Researcher: The target is the Nudix-like NDP and NTP phosphohydrolase YmfB from Myxococcota.

Target sequence: MVANVGALGDNADMSFPATLVVLVIVTHQGRYLVVQEHDGSWYLPAGRVEHGESLLDAAVRETAEEAGIAVEPTGIIGLDQEWPNGGVRIRVCFEGRPSADPTPKSAADEHTLGARWVTKDELRTMRLRGVDVLAWVERYESGARLPCSAFVWYGT

Starting binder: GSELMREFFVALHDLIKNNYSEETIKELKEAPPDEVVKLMAEKAKDPEAMKTVLDLMDKLIALGVPEEELQNRVARLVKRFNHK

Predicted structure:
């Protein structure tokens, strides 16, 4: 697909918007953590990195907000990149485990309708927000990962 | 989790998805939290969808949820909304 990237004139070094997103494969006792979006579809805990926040902090915050789970990130499964509508979207998928009580939230709020621990077989039958849920799970199961120390943070 | 709160967030999401242009959603994201609901009501394409959300808010307020809390939750949902 060839995108029209706008002005390709004599000032091509103009900046472009970027969106950074984290996703988290959280596992517990052979099950995966999924959250229910407000449209009823299921997804991984995920969200945009906020101003001044590290990728790791975003992964922890989003998992807490969306699923009610305190997570300890244990690795980086991978990254992906796409160019939607004249900017870039980069997503980083972490893996992690609960660091405290693994009971997910059950009450709906502004983040999600709730969260569940599900098997991979259950994922195949659920209404998923996208095909990327199973793709990330397959990548996790392949053993592909980097240590979290591959991410170096210089912020305060 | 009450069933009423779940119903409210589903209805709110449907309202935002179906009733506003991308330009209006940007405006809502930039509005002060205590003005978001008013602006949504002013600009909704389907007044019945808006009324459904307002009725659910009224029911939640009657059950003791503070109105300011609901306004803040609406604003946060709008701010996080991804129209794709």
């Amino acid at each position: 697909m060839v995108a029209n990237v706008g002005a390709l004139g004599d000032n091509a070094d103009m900046s472009f918007p970027a969106t950074l997103v984290v996703l988290v494969i959280v596992t517990h006792q052979g099950r995966y953590l999924v959250v229910q979006e407000h449209d009823g579809s299921w997804y991984l805990p995920a969200g945009r990195v906020e101003h001044g926040e590290s990728l790791l902090d975003a992964a922890v915050r989003e998992t807490a907000e969306e699923a009610g789970i305190a997570v300890e990130p244990t690795g980086i499964i991978g990254l992906d990149q796409e160019w939607p509508n004249g900017g870039v979207r980069i997503r980083v998928c972490f893996e992690g485990r609960p660091s405290a009580d693994p009971t997910p939230k059950s009450a709906a709020d502004e983040h999600t309708l709730g969260a569940r621990w599900v098997t991979k077989d259950e994922l195949r039958t659920m209404r998923l927000r996208g095909v990327d849920v199973l793709a990330w799970v397959e990548r996790y199961e392949s053993g592909a990962r980097l240590p979290c120390s591959a991410f170096v943070w210089y912020g305060t | 989790g009450s069933e009423l709160m779940r119903e409210f967030f589903v209805a709110l999401h449907d309202l935002i998805k179906n009733n506003y242009s991308e330009e209006t959603i940007k405006e809502l994201k930039e509005a002060p939290p205590d003005e978001v609901v008013k602006l949504m009501a002013e600009k909704a394409k389907d007044p019945e969808a808006m009324k459904t959300v307002l009725d659910l808010m009224d029911k939640l307020i009657a059950l003791g949820v503070p109105e300011e809390e609901l306004q803040n939750r609406v604003a946060r949902l709008v701010k996080r909304f991804n129209h794709k």

Modeller: Every structure and binding change here is computed, not measured.

Researcher: Estimate how F9N, in the binder's first helix, affects binding.

Modeller: It is predicted to impair it severely. The phenylalanine rests against target H38 and the loop residues A108, D109 and E110. With asparagine, no reliable bound structure emerges, perhaps because a small polar group cannot replace that broad ring. The starting design remains the reference.

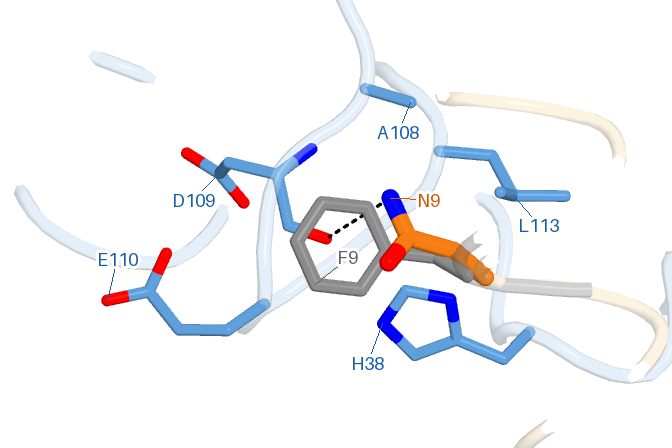
F9N, with the old side chain gray, the new one orange, and target H38, A108, D109, E110 and L113 blue. These views use one predicted model apiece and draw its polar contacts as dashes; the text goes by what most predictions agree on, which may be fewer bonds.

Researcher: Suppose R6F, F9L and R76L were present. Would this be a poorer binder?

Modeller: Yes, a much poorer one in the prediction, with no dependable placement on the target. In the reference, binder R6 hydrogen-bonds to target Q36 and the L113 backbone, and binder R76 forms a salt bridge with target E110. Hydrophobic replacements can do neither, but F9 changes too, so no single edit takes the blame.

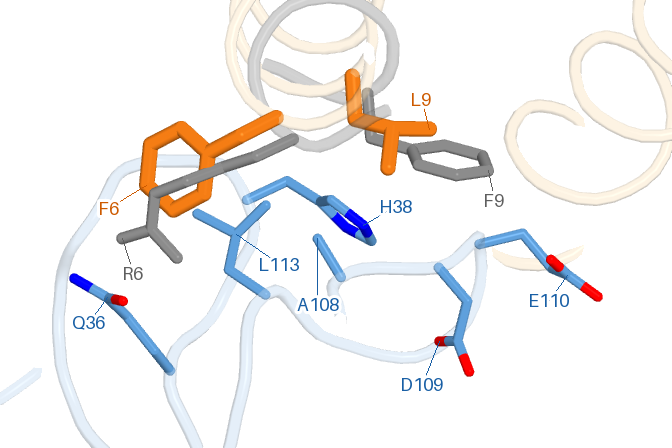
F9L and R6F, with target Q36, H38, A108, E110 and L113.

Researcher: Summarise the consequence of M5L.

Modeller: Predicted binding is essentially unaltered. Both side chains only graze target A108, suggesting that this first-helix position is peripheral. Binder R6 stops packing on A108 without evident cost. The reference stays.

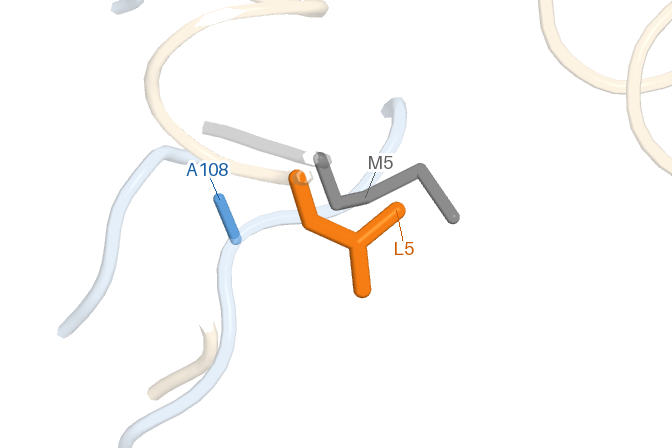
M5L, with target A108.

Researcher: Do M5I, L77H and H83S together make a better binder?

Modeller: Yes, they are predicted to. In the fifth helix, H77 keeps leucine's packing on target H38 and E110 and adds a hydrogen bond to the E110 backbone. In the tail, S83 settles against target R48, where histidine had no stable contact. The binder's last residue, K84, gains a salt bridge with target E37 and packs on Y43 and A46. I5 still only brushes target A108, which binder F9 leaves. The credit cannot be divided, and all three edits enter the new reference.

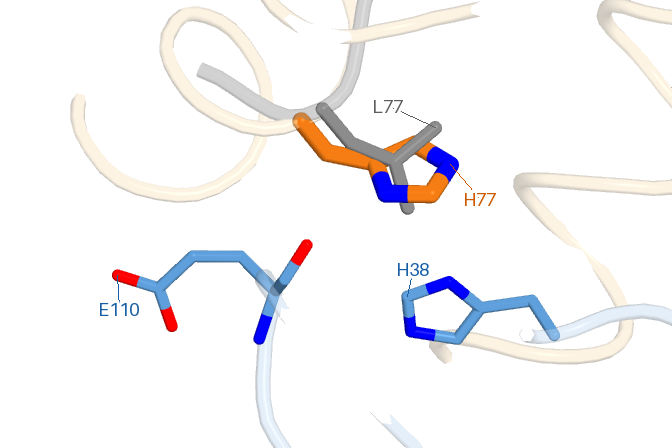
L77H, with target H38 and E110.

Researcher: Is H77V harmful or helpful?

Modeller: Harmful, by the prediction. Valine still touches target E110 but loses the backbone hydrogen bond and the packing on target H38. Small gains elsewhere do not compensate, so histidine's reach and polar ring probably both matter.

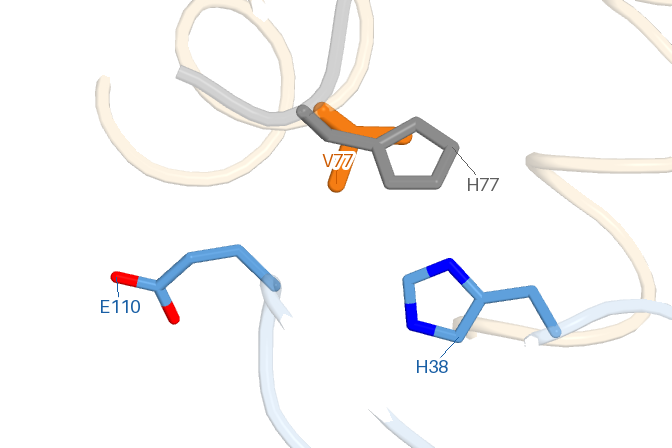
H77V, with target H38 and E110.

Researcher: What does R80Y do to affinity?

Modeller: It lowers the expected affinity. From the fifth helix, R80 forms salt bridges with target E62, E65 and E66 and hydrogen-bonds to H111, despite the target's positive R61 nearby. Tyrosine hydrogen-bonds to target E50 and leans on H111, but a neutral ring seems a poor substitute among so many acids.

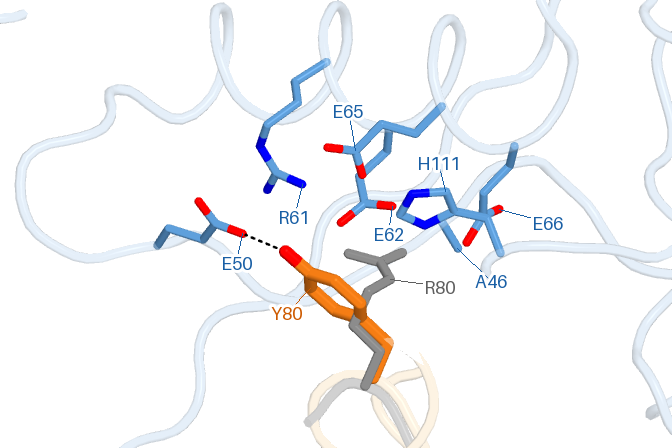
R80Y, with target E50, R61, E62, E65, E66 and H111.

Researcher: Estimate the effect of R73Q, R80I and S83R.

Modeller: They are predicted to impair binding greatly. Q73, in the fifth helix, loses arginine's salt bridge with target E110. I80 packs on target E110 and H111 but gives up the glutamate cluster, while R83 scarcely meets target R48, a like charge. Binder H77 also lets go of E110. The lost charge pairing plausibly contributes.

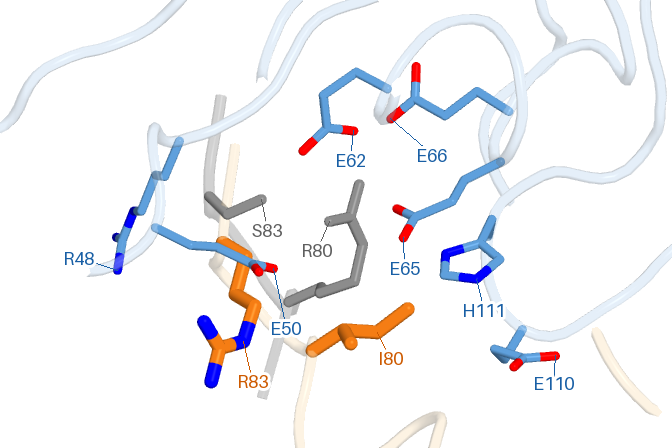
R80I and S83R, with target R48, E62, E65, E66, E110 and H111.

Researcher: Suppose R6M were present. Would binding be poorer?

Modeller: Yes, it is modelled as poorer. Arginine lies against target A108 and L113, whereas methionine keeps only A108, and binder H77 stops packing on target E110. Arginine's length may be what lets it span both residues.

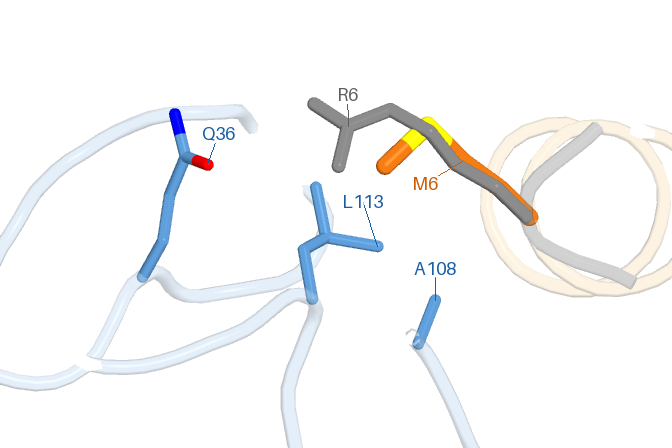
R6M, with target Q36, A108 and L113.

Researcher: Summarise the consequence of F9M, H77Y and K84R.

Modeller: Predicted binding is sharply reduced. M9 keeps the contacts with target D109 and E110 and adds H38, while Y77 keeps its packing but loses the backbone hydrogen bond. Lysine at 84 had salt bridges with target E37 and E66, packing on Y43, A46 and R129, and a backbone hydrogen bond to R89. Here arginine holds none of these, and binder S83 leaves target R48. The released tail may explain part of the drop.

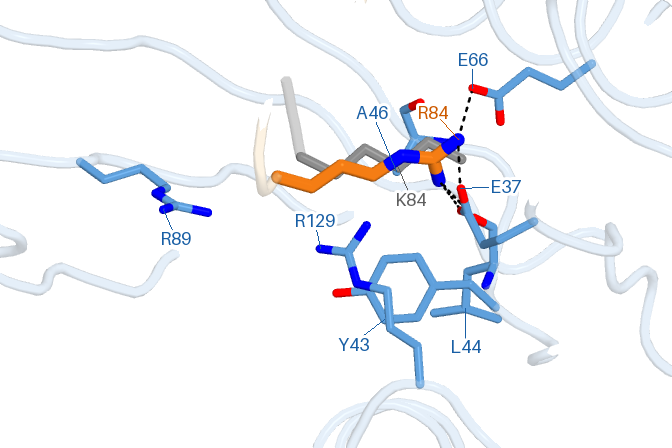
K84R, with target E37, Y43, A46, E66, R89 and R129.

Researcher: Do R73Y, S83T and K84Q make a better binder?

Modeller: No, a far worse one is predicted, and its position on the target is too uncertain to read contacts from. The edits remove the charges that pair with target E110, E37 and E66, and add bulk beside target R48. Any of these could contribute.

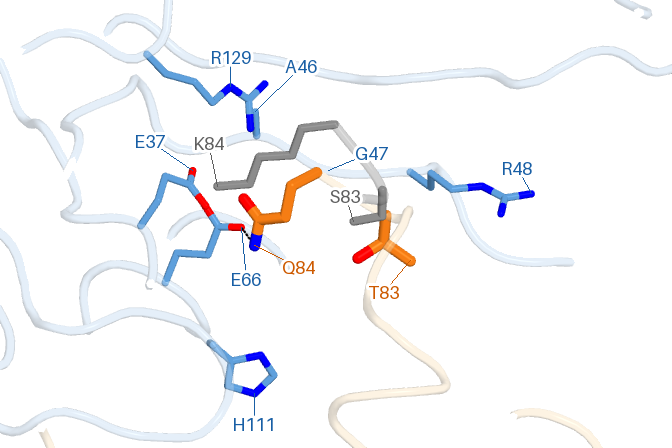
K84Q and S83T, with target E37, A46, R48 and E66.

Researcher: Are V10L, R80Y and K84N harmful or helpful?

Modeller: Very harmful, as modelled. In the first helix, L10 packs on target L113 just as valine does. But Y80 only skims target E50, N84 has no lasting contact, and binder S83 comes off target R48. Losing both positive charges likely leaves this end of the binder unanchored.

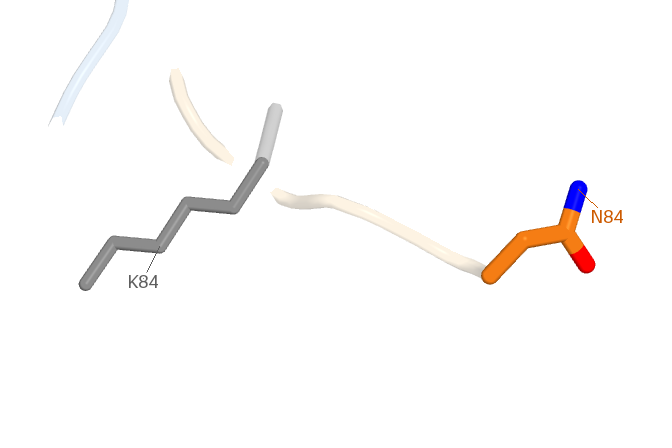
K84N, with the old binder laid onto the new pose and no target residue near enough to draw.

Researcher: What does K84R alone do to affinity?

Modeller: It reduces the computed affinity. Arginine keeps the salt bridges with target E37 and E66 and even adds hydrogen bonds to the L44 and A46 backbones. However, it loses the packing on Y43 and A46 and brings its charge close to target R129. Charge alone appears insufficient, and the slimmer lysine may fit better.

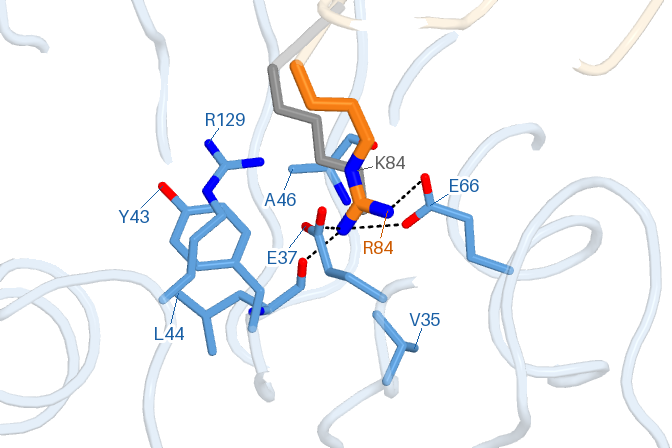
K84R, with target E37, Y43, L44, A46, E66 and R129.

Researcher: Estimate the effect of R73N, R80K and K84E.

Modeller: Binding is expected to be heavily impaired. N73 hardly reaches target E110. K80 stays positive but bridges only to target E65 within the cluster. E84 merely grazes target R89, and binder S83 loses target R48. An acid at 84 is presumably repelled by the glutamates that hold lysine, though its share is not isolated.

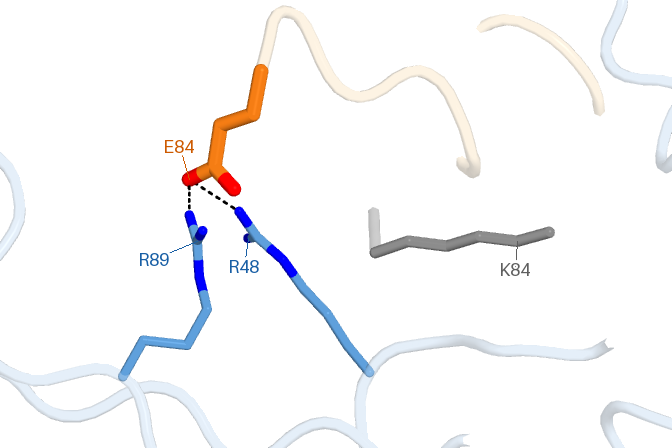
K84E, with the old binder laid onto the new pose, and target R48 and R89.

Researcher: Suppose F9M, N82A and K84D were present. Would binding be poorer?

Modeller: Yes, far poorer by prediction. M9 again touches target H38, D109 and E110. A82 loses asparagine's faint contact with target R48, binder S83 leaves it too, and D84 finds no stable partner. Once more, an acidic last residue accompanies a detached tail.

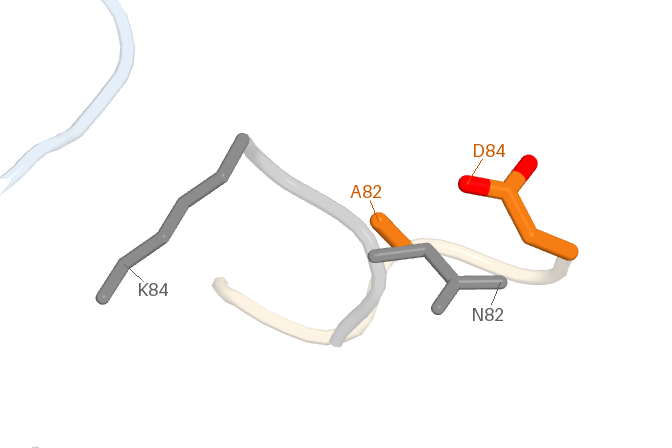
K84D and N82A, with the old binder laid onto the new pose and no target residue near enough to draw.

Researcher: Summarise the consequence of S83W.

Modeller: Modelled binding is reduced. Tryptophan fails to keep serine's contact with target R48, and the binder's neighbouring K84 loses target E37 and Y43. A bulky ring probably keeps the tail from seating.

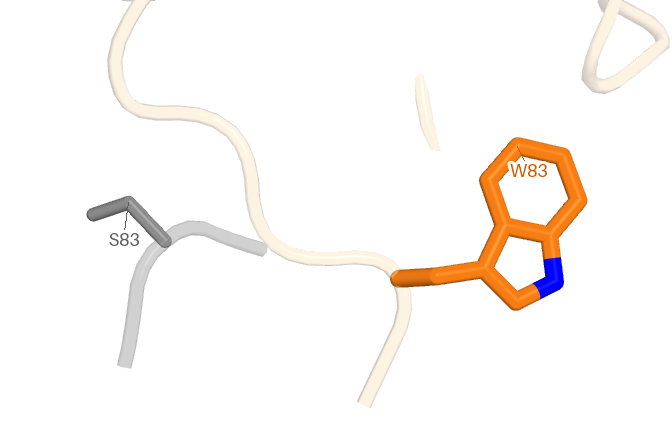
S83W, with the old binder laid onto the new pose and no target residue near enough to draw.

Researcher: Does F9E make a better binder?

Modeller: No, the prediction is much worse. Glutamate touches target A108 and D109 but no longer E110. Binder R73 also loses its salt bridge to E110, and H77 its hydrogen bond. Together with F9N, this suggests that the ring supports the grip on this acidic loop, which an added negative charge may also repel.

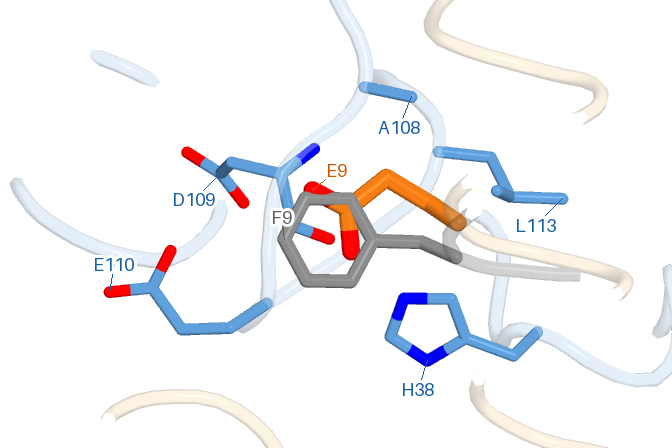
F9E, with target H38, A108, D109, E110 and L113.

Researcher: Are R6M, R76N and R80T harmful or helpful?

Modeller: Strongly harmful, according to the prediction. M6 again loses target L113, N76 gives up the salt bridge with target E110, and T80 makes no persistent contact. The drop exceeds that of R6M alone, which points to a further cost from the two short, neutral replacements.

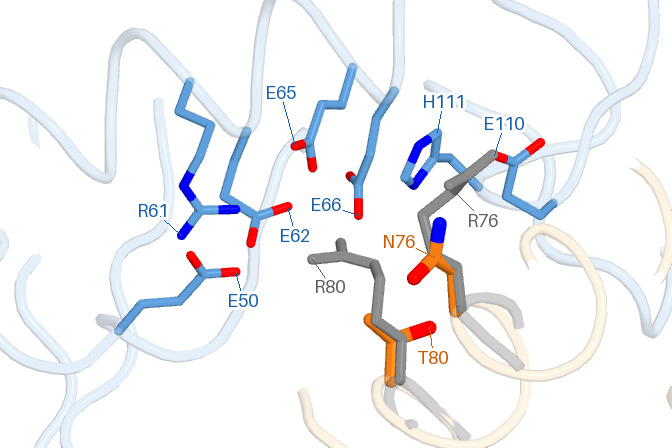
R80T and R76N, with target E62, E65, E66, E110 and H111.

Researcher: What does M57Y do to affinity?

Modeller: It raises the predicted affinity, and this variant becomes the reference. Neither methionine nor tyrosine at this fourth-helix position makes a stable contact with the target, so the contacts do not explain the gain.

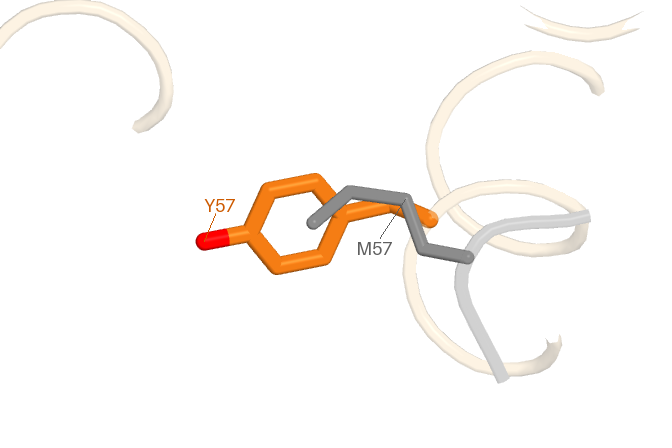
M57Y, with no target residue near enough to draw.

Researcher: Which design is best overall?

Modeller: That one, carrying M5I, M57Y, L77H and H83S. It is predicted to bind far better than the start, with a confidently modelled interface.

Final binder: GSELIREFFVALHDLIKNNYSEETIKELKEAPPDEVVKLMAEKAKDPEAMKTVLDLYDKLIALGVPEEELQNRVARHVKRFNSK

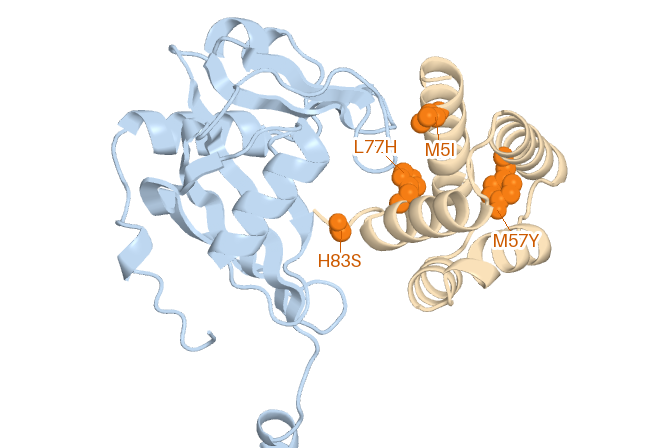
The final complex, with the target pale blue, the binder pale orange and side chains that differ from the start as orange spheres.

Researcher: What does this target want from a binder?

Modeller: The predictions favor positive side chains facing its acidic patches. Binder R73 and R76 pair with target E110, although neither is varied alone. Binder R80 reaches the glutamates, E50 and E62 in the final model, and a terminal lysine at 84 pairs with target E37 and E66.

Along the first helix, they favor a long arginine at 6 against target A108 and L113, and phenylalanine at 9 against D109 and E110. Binder V10 and H13 add packing on target L113 and on H38 and D39, respectively. Histidine suits 77, bonding to the target's E110 backbone, and a small serine suits 83, beside target R48. Tyrosine at 57 is favored for reasons that remain unclear.

They disfavor asparagine or glutamate at 9, neutral residues at 80, bulk at 83, and replacing the lysine at 84, even with arginine.